The target was a bacterial helix-turn-helix domain-containing protein.

Target sequence: MDTKIIGSKIARVRKEKNISQAQLAEQLFISPQAVGKWERGESVPDIITLNRLAEIMGIDLNYFSENFKSIASETASSEPQAKQSYDLSPGKEKN

Starting minibinder: SNRLVRLLAIYAYLYWSMETGSSDIKDMSESDAEKYVEKIGKKYGFSDDLIKAAKDELIKVINQ

Structure prediction before any mutation:
């Protein structure tokens, strides 16, 4: 289980921004214990929380994955032509 | 849209890693990439276009 990699990255960025686990938890409207679990690699944020975490920290989502960082971060100059500016239209019903 | 594509691709990889216990993306098959992106994307209401783009992005990373 490689949740320790994402947990240590969360801790590093939080420390660089000079905020505590409790302050981060307040901004995300979750418990400080949840942040502590992430940083110890005991759990991962859900996808919505991970997105908000990146927004709050002002970091690229690729920061959370070394594999994506080495490949995707340098393709900014040659975009893969995902031209829809937004398209999060939930299916309301999965089927 | 590029942000949501990356979000889905990265999260699908992390979820796969958690379920399988593997820490090496080289262990992730293209079939697994498609399966996990589809599952997560449908669960959270991502559009078909975003799901397809995220599959392509994760597969590119796997084949690095």
């Amino acid at each position: 289980m490689d949740t320790k990699i994402i947990g240590s990255k969360i801790a590093r960025v939080r420390k660089e921004k000079n905020i505590s686990q409790a302050q981060l938890a307040e901004q995300l409207f979750i418990s400080p214990q949840a942040v502590g679990k992430w940083e110890r690699g005991e759990s991962v944020p859900d996808i919505i929380t991970l997105n908000r975490l990146a927004e709050i920290m002002g970091i690229d989502l690729n920061y959370f994955s070394e594999n994506f960082k080495s490949i995707a971060s340098e393709t900014a100059s040659s975009e893969p032509q995902a031209k829809q500016s937004y398209d999060l239209s939930p299916g309301k019903e999965k089927n | 849209s590029n942000r949501l594509v990356r979000l889905l691709a990265i999260y699908a990889y992390l979820y796969w890693s958690m379920e399988t216990g593997s820490s090496d993306i080289k262990d992730m098959s293209e079939s697994d990439a498609e399966k996990y992106v589809e599952k997560i994307g449908k669960k959270y209401g991502f559009s078909d276009d975003l799901i397809k783009a995220a599959k392509d992005e994760l597969i590119k990373v796997i084949n690095q």

All structures and binding effects described here were computed rather than measured, so however plausible, they remain predictions.

## Variant 1: S23T + I25F

S23T + I25F ranked level with the starting design, which remained the baseline. In this binder loop, position 23 traded contact with target D2 for a backbone hydrogen bond to target N67. The phenylalanine at 25 kept the isoleucine's contact with N67 but lost target F68, so gains and losses may have cancelled.

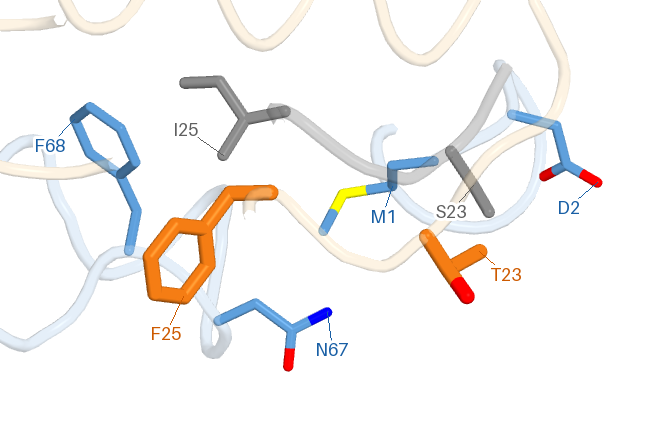
S23T + I25F beside target M1, D2, N67 and F68, with old side chains gray, new ones orange and target residues blue. Only one of the repeated predictions is pictured each time, with dashes for its possible hydrogen bonds; the discussion ignores those that don't recur across predictions.

## Variant 2: L50Y

With L50Y, computed binding hardly moved, and the change was not kept. This leucine in the binder's third helix had no consistent contact with the target. The longer tyrosine only grazed target Q84 and Y86, probably burying too little surface to matter.

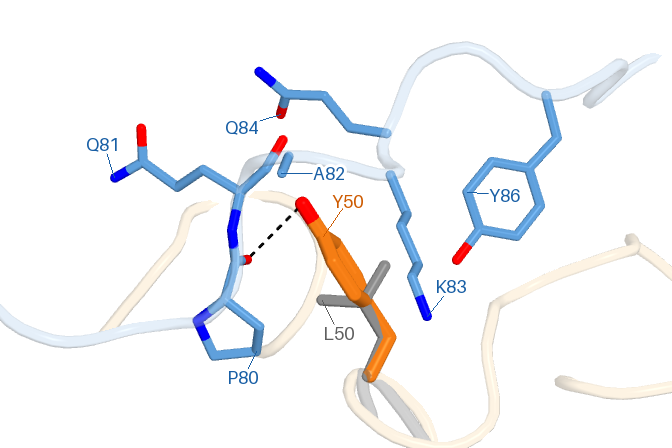
L50Y with target P80 through Q84 and Y86, the old binder superposed on the new pose.

## Variant 3: Y11V

Y11V scored below the baseline. From the binder's first helix, Y11 had hydrogen-bonded to the backbone of target P45 and rested against target D46 and I47. With valine, the complex could not be modelled confidently. A short, branched side chain has neither the hydroxyl nor the reach of tyrosine, and presumably could not replace that anchor.

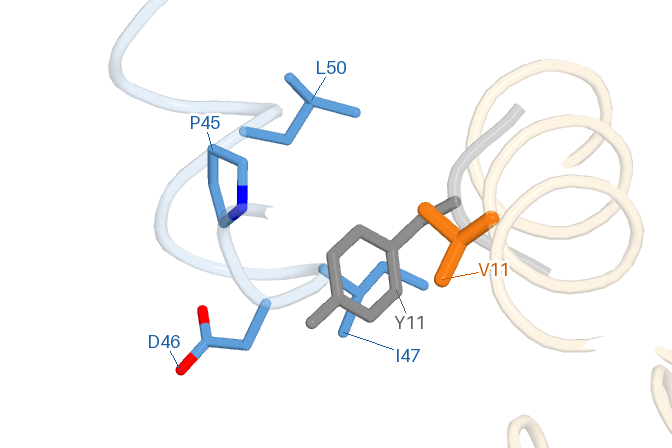
Y11V with target P45, D46, I47 and L50.

## Variant 4: R3N + I40V

R3N + I40V was computed to be unfavorable. Binder R3, near the start of helix 1, had hydrogen-bonded to both the side chain and backbone of target N51 while lying against target L61. The shorter asparagine held none of these contacts. Position 40 in helix 2 only brushed target I47 before and after, making the arginine's loss the likelier cause.

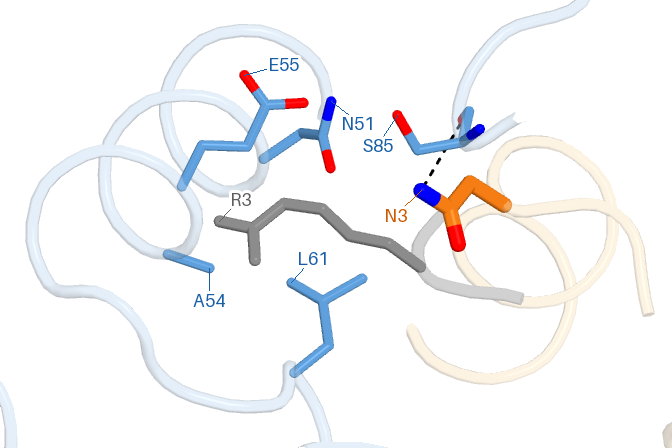
R3N with target N51, A54, E55, L61 and S85.

## Variant 5: D49S

D49S scored about the same as the baseline and was set aside. Neither aspartate nor serine at this position in binder helix 3 engaged the target. Binder Q64 lost its contact with target I71, apparently at little cost.

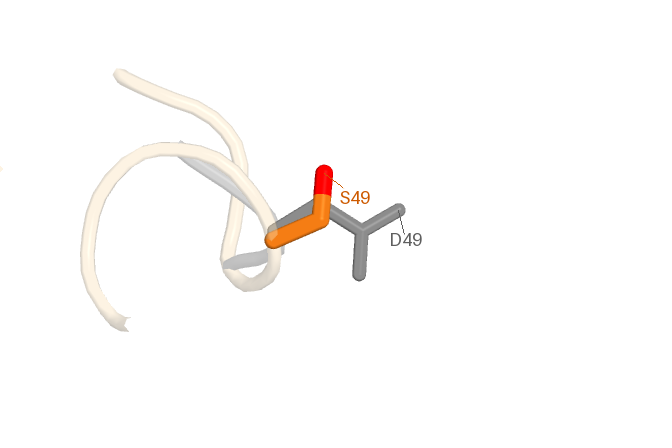
D49S, with the old binder superposed on the new pose and no target residue near enough to draw.

## Variant 6: S22I + I25P

S22I + I25P ranked higher and became the baseline. Binder loop position 22, previously disengaged, formed a backbone-to-backbone hydrogen bond with target M1, and binder S17 also settled against M1. Proline at 25 kept target N67 while giving up F68. Since proline restricts the backbone, the pair may have favored a loop shape suited to the target's N-terminus, though their contributions could not be separated.

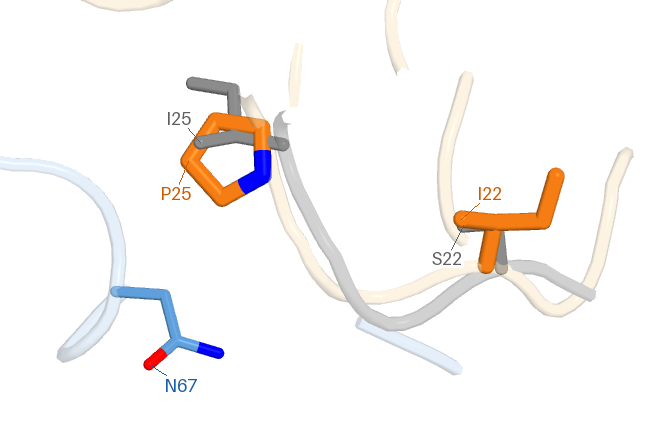
S22I + I25P with target N67, the old binder superposed on the new pose.

## Variant 7: Y15M

Y15M was superior by the score and was carried forward. The tyrosine in binder helix 1 had made no lasting target contact, whereas methionine lightly touched target V44. Elsewhere, binder R6 gained a salt bridge to target E74. A flexible, nonpolar side chain may sit more easily beside V44, but so light a contact hardly explains the gain.

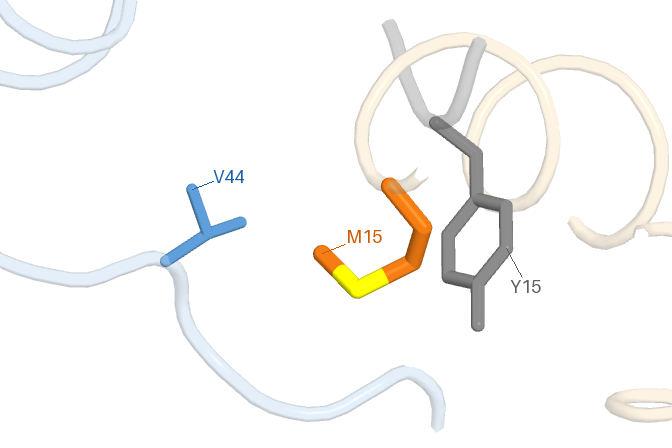
Y15M with target V44.

## Variant 8: A9V

A9V left computed binding essentially unchanged and was not adopted. Alanine in binder helix 1 had just reached target F68; valine packed against both F68 and I71, and binder R3 gained a salt bridge to target E74. Valine's poorer fit to a helical backbone may have offset the added contact.

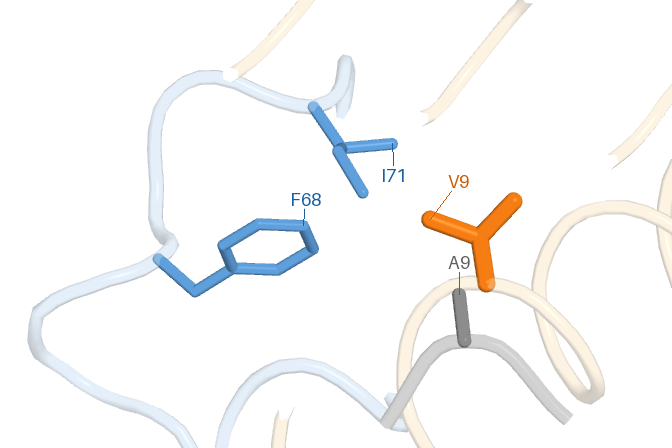
A9V with target F68 and I71.

## Variant 9: A9W + L14R

A9W + L14R ranked far lower than the baseline. In binder helix 1, A9 had skimmed target F68 and L14 had lain against target M1 and S65. The variant had no reliable predicted pose. Tryptophan may have been too bulky where valine had fitted, or arginine may have brought a charge into a sheltered site; either could account for the drop.

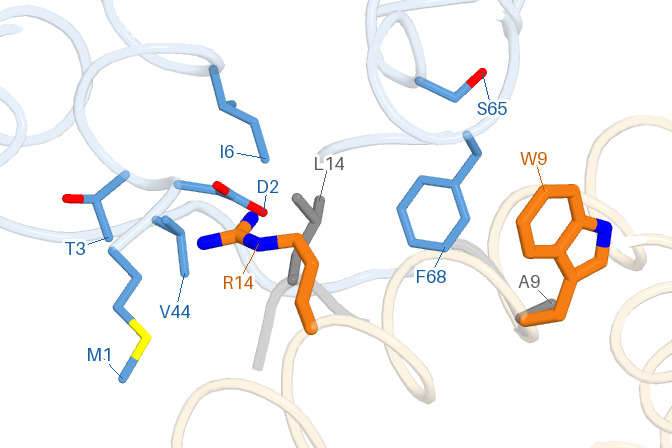
A9W + L14R with target M1, D2, T3, I6, V44, S65 and F68.

## Variant 10: R3L + I10Y

Computed binding went down sharply with R3L + I10Y. Leucine at binder position 3 preserved contact with target L61, but not the arginine's hydrogen bonds to N51 or the salt bridge it now made to E55. Further along helix 1, I10 had sat against target L61 and F68; tyrosine met L50, S65 and F68 instead. The pose shifted, and binder L14 moved from target M1 to V44. Lost polar anchoring and an oversized ring could both have contributed.

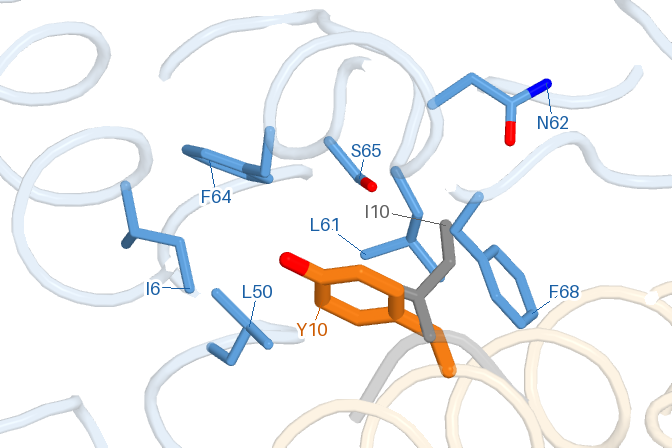
I10Y with target I6, L50, L61, N62, F64, S65 and F68.

## Variant 11: R3K + Y13F

R3K + Y13F was inferior by the score. Lysine retained the positive charge at binder position 3 but none of the contacts with target N51, E55 or L61, suggesting that arginine's branched hydrogen-bonding group mattered beyond its charge. Removing the hydroxyl of binder Y13, also in helix 1, preserved target F68 but lost S65, so that change may have shared the cost.

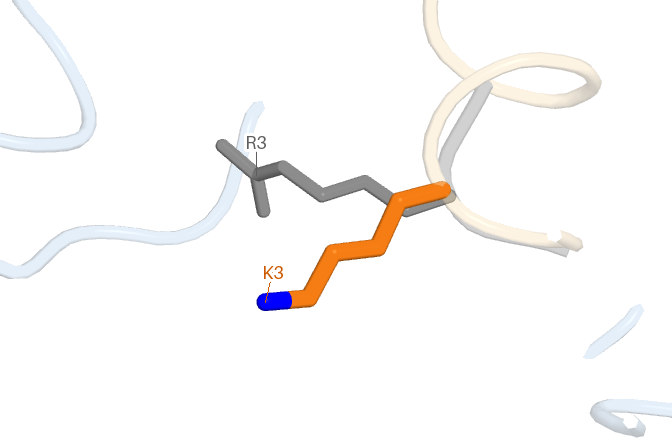
R3K, with the old binder superposed on the new pose and no target residue near enough to draw.

## Variant 12: Y44M

Y44M was computed to be roughly neutral, and the baseline stood. In binder helix 2, methionine covered target I47 and I48 as tyrosine had, suggesting that this patch needed nonpolar surface more than a ring. Binder R6 exchanged its salt bridge to target E74 for contact with A72.

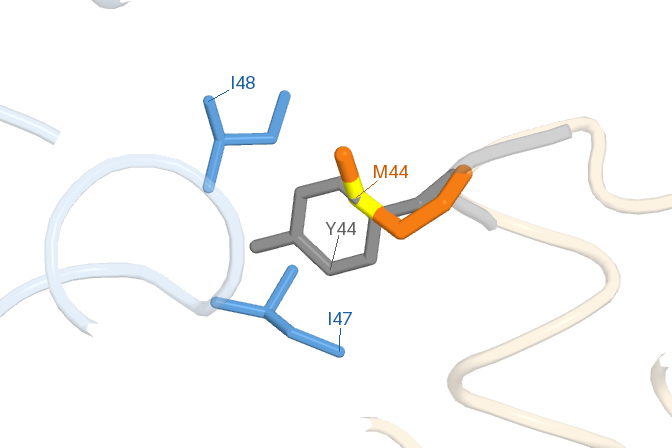
Y44M with target I47 and I48, the old binder superposed on the new pose.

## Variant 13: M18I + E19M

M18I + E19M scored far above the baseline and replaced it. At the end of binder helix 1, isoleucine kept the methionine's contacts with target T3 and V44 and added I6. Binder I10 also gained target N62, while the bridge from binder R6 to target E74 disappeared. A compact, branched side chain may have filled the site better. Position 19 made no steady contact as either residue, but an indirect benefit from that change could not be excluded.

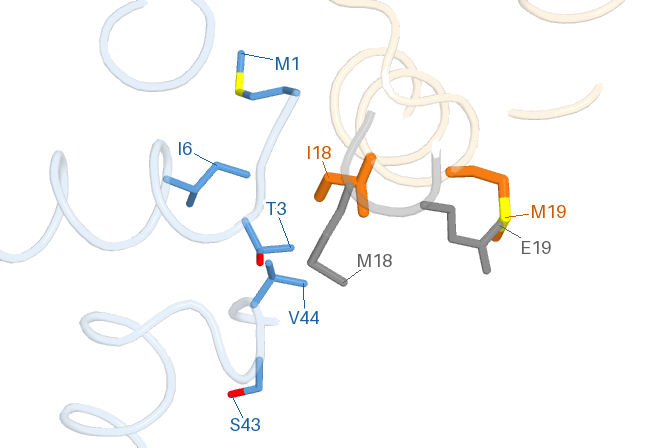
M18I + E19M with target M1, T3, I6, S43 and V44.

## Variant 14: Y11R + M15I

Y11R + M15I was computed to be strongly unfavorable. Binder Y11 had bonded to the backbone of target P45 and leaned on D46, I47 and L50, while M15, a helical turn away, had grazed target V44. No dependable pose emerged. Arginine can donate hydrogen bonds but probably could not reproduce the ring's fit. That agreed with Y11V, although M15I may have added to the loss.

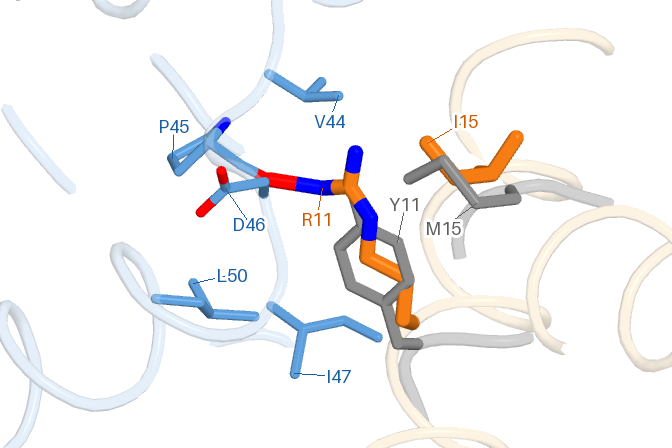
Y11R + M15I with target V44, P45, D46, I47 and L50.

## Variant 15: S17Q

With S17Q, computed binding went down. This serine in binder helix 1 had nestled against target M1, hydrogen-bonding to its backbone through both its own backbone and its hydroxyl. Glutamine merely brushed target I5. Binder L14 also lost target M1, and binder I18 lost target I6, suggesting that the longer side chain pushed this end of the interface apart.

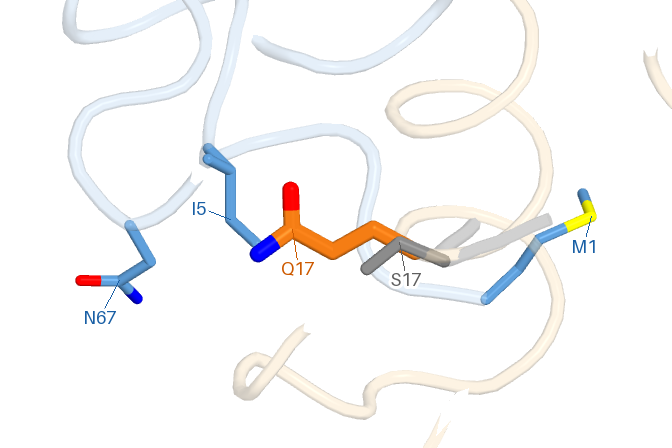
S17Q with target M1, I5 and N67.

## Variant 16: N2D + G21S

N2D + G21S ranked alongside the baseline and was not retained. Binder position 2, at the start of helix 1, stayed clear of the target, while loop position 21 only skimmed target M1 as either glycine or serine. The added charge and hydroxyl found no steady partners.

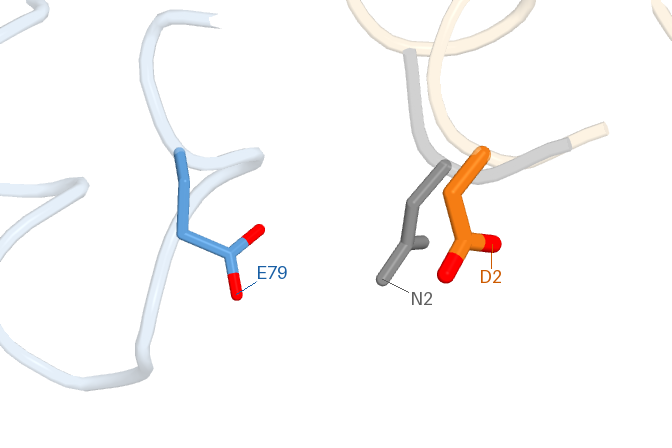
N2D with target E79.

## Variant 17: L7S + I10M

L7S + I10M scored far below the baseline. Binder L7 had filled the space among target I47, N51 and L61; serine offered only a hydrogen bond to N51. Methionine at 10 kept target L61 and F68 and exchanged N62 for S65. Binder R3 lost its hold on target N51 and L61. New contacts elsewhere along helix 1 did not compensate, plausibly because removing leucine had hollowed out the hydrophobic center.

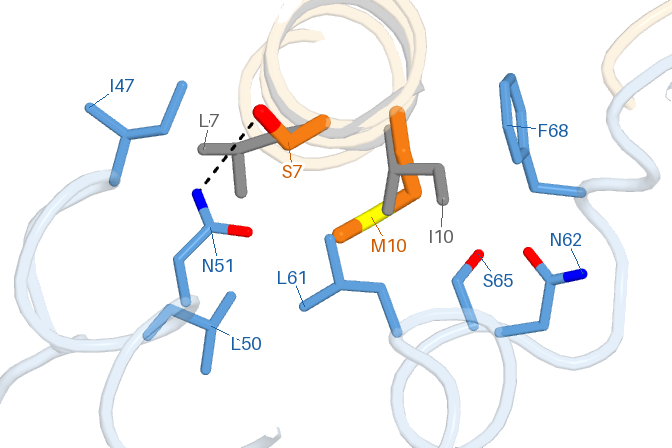
L7S + I10M with target I47, L50, N51, L61, N62, S65 and F68.

## Variant 18: Y11F + S47D

Y11F + S47D was markedly inferior by the score. Phenylalanine at binder position 11 still lay against target D46 and I47, but lost L50 and the hydrogen bond to the P45 backbone. Binder loop position 47 had no steady target contact before or after. The missing hydroxyl was the more direct explanation, although the added negative charge was never tested alone.

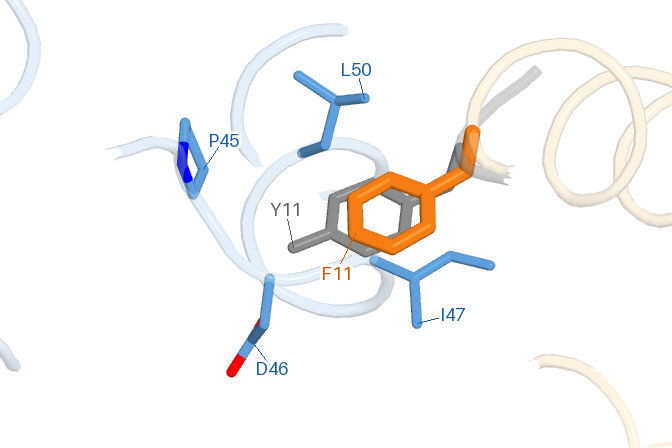
Y11F with target P45, D46, I47 and L50.

## Variant 19: I10P + F46Y

I10P + F46Y ranked much lower than the baseline. Proline at binder position 10 kept target F68 but lost L61 and N62, and tyrosine at loop position 46 loosened the phenylalanine's contact with target I47. The pose shifted, breaking the salt bridge from binder R6 to target D60 and the bond from binder R3 to the target N51 backbone. Proline lacks a backbone amide hydrogen and probably distorted the main contact helix.

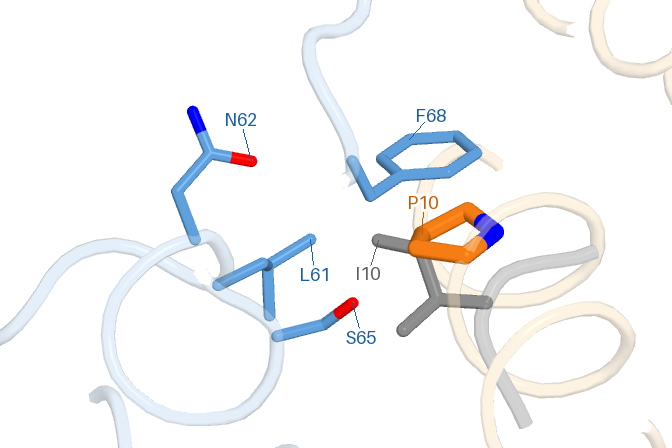
I10P with target L61, N62, S65 and F68.

## The final design

Variant 13 was the best overall, carrying S22I + I25P, Y15M and M18I + E19M. It ranked far higher than the starting design, and its interface was predicted with confidence.

Final sequence: SNRLVRLLAIYAYLMWSIMTGISDPKDMSESDAEKYVEKIGKKYGFSDDLIKAAKDELIKVINQ

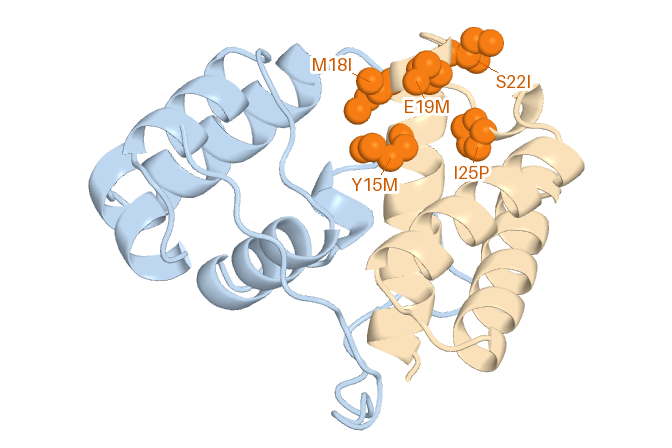
The final complex, with the target pale blue, the binder pale orange and side chains that differ from the start as orange spheres.

The predictions favored an unbroken first helix with aliphatic side chains along its contact face: binder L7 against target I47 and L61, I10 against L61 and F68, L14 against M1 and F64, and I18 against T3, I6 and V44. Binder Y13 and L58 also covered target F68, while Y44 and F46 covered I47. Methionine served equally well at binder position 44 and was preferred to tyrosine at 15.

Around that core, the predictions favored specific polar side chains: arginine at binder position 3 for target N51 and E55, tyrosine at 11 for the P45 backbone, and a small serine at 17 for the M1 backbone. Binder R6 supplied a salt bridge to target D60, though it was never varied.

The clearest things to avoid were shortening binder Y11 to valine and lengthening S17 to glutamine, each computed to be unfavorable alone. Paired changes also argued against replacing R3 or I10, removing the Y11 hydroxyl, making 7 or 14 polar, and placing a bulky ring at 9. Changes at peripheral binder positions 2, 21, 49 and 50 made little difference to predicted binding.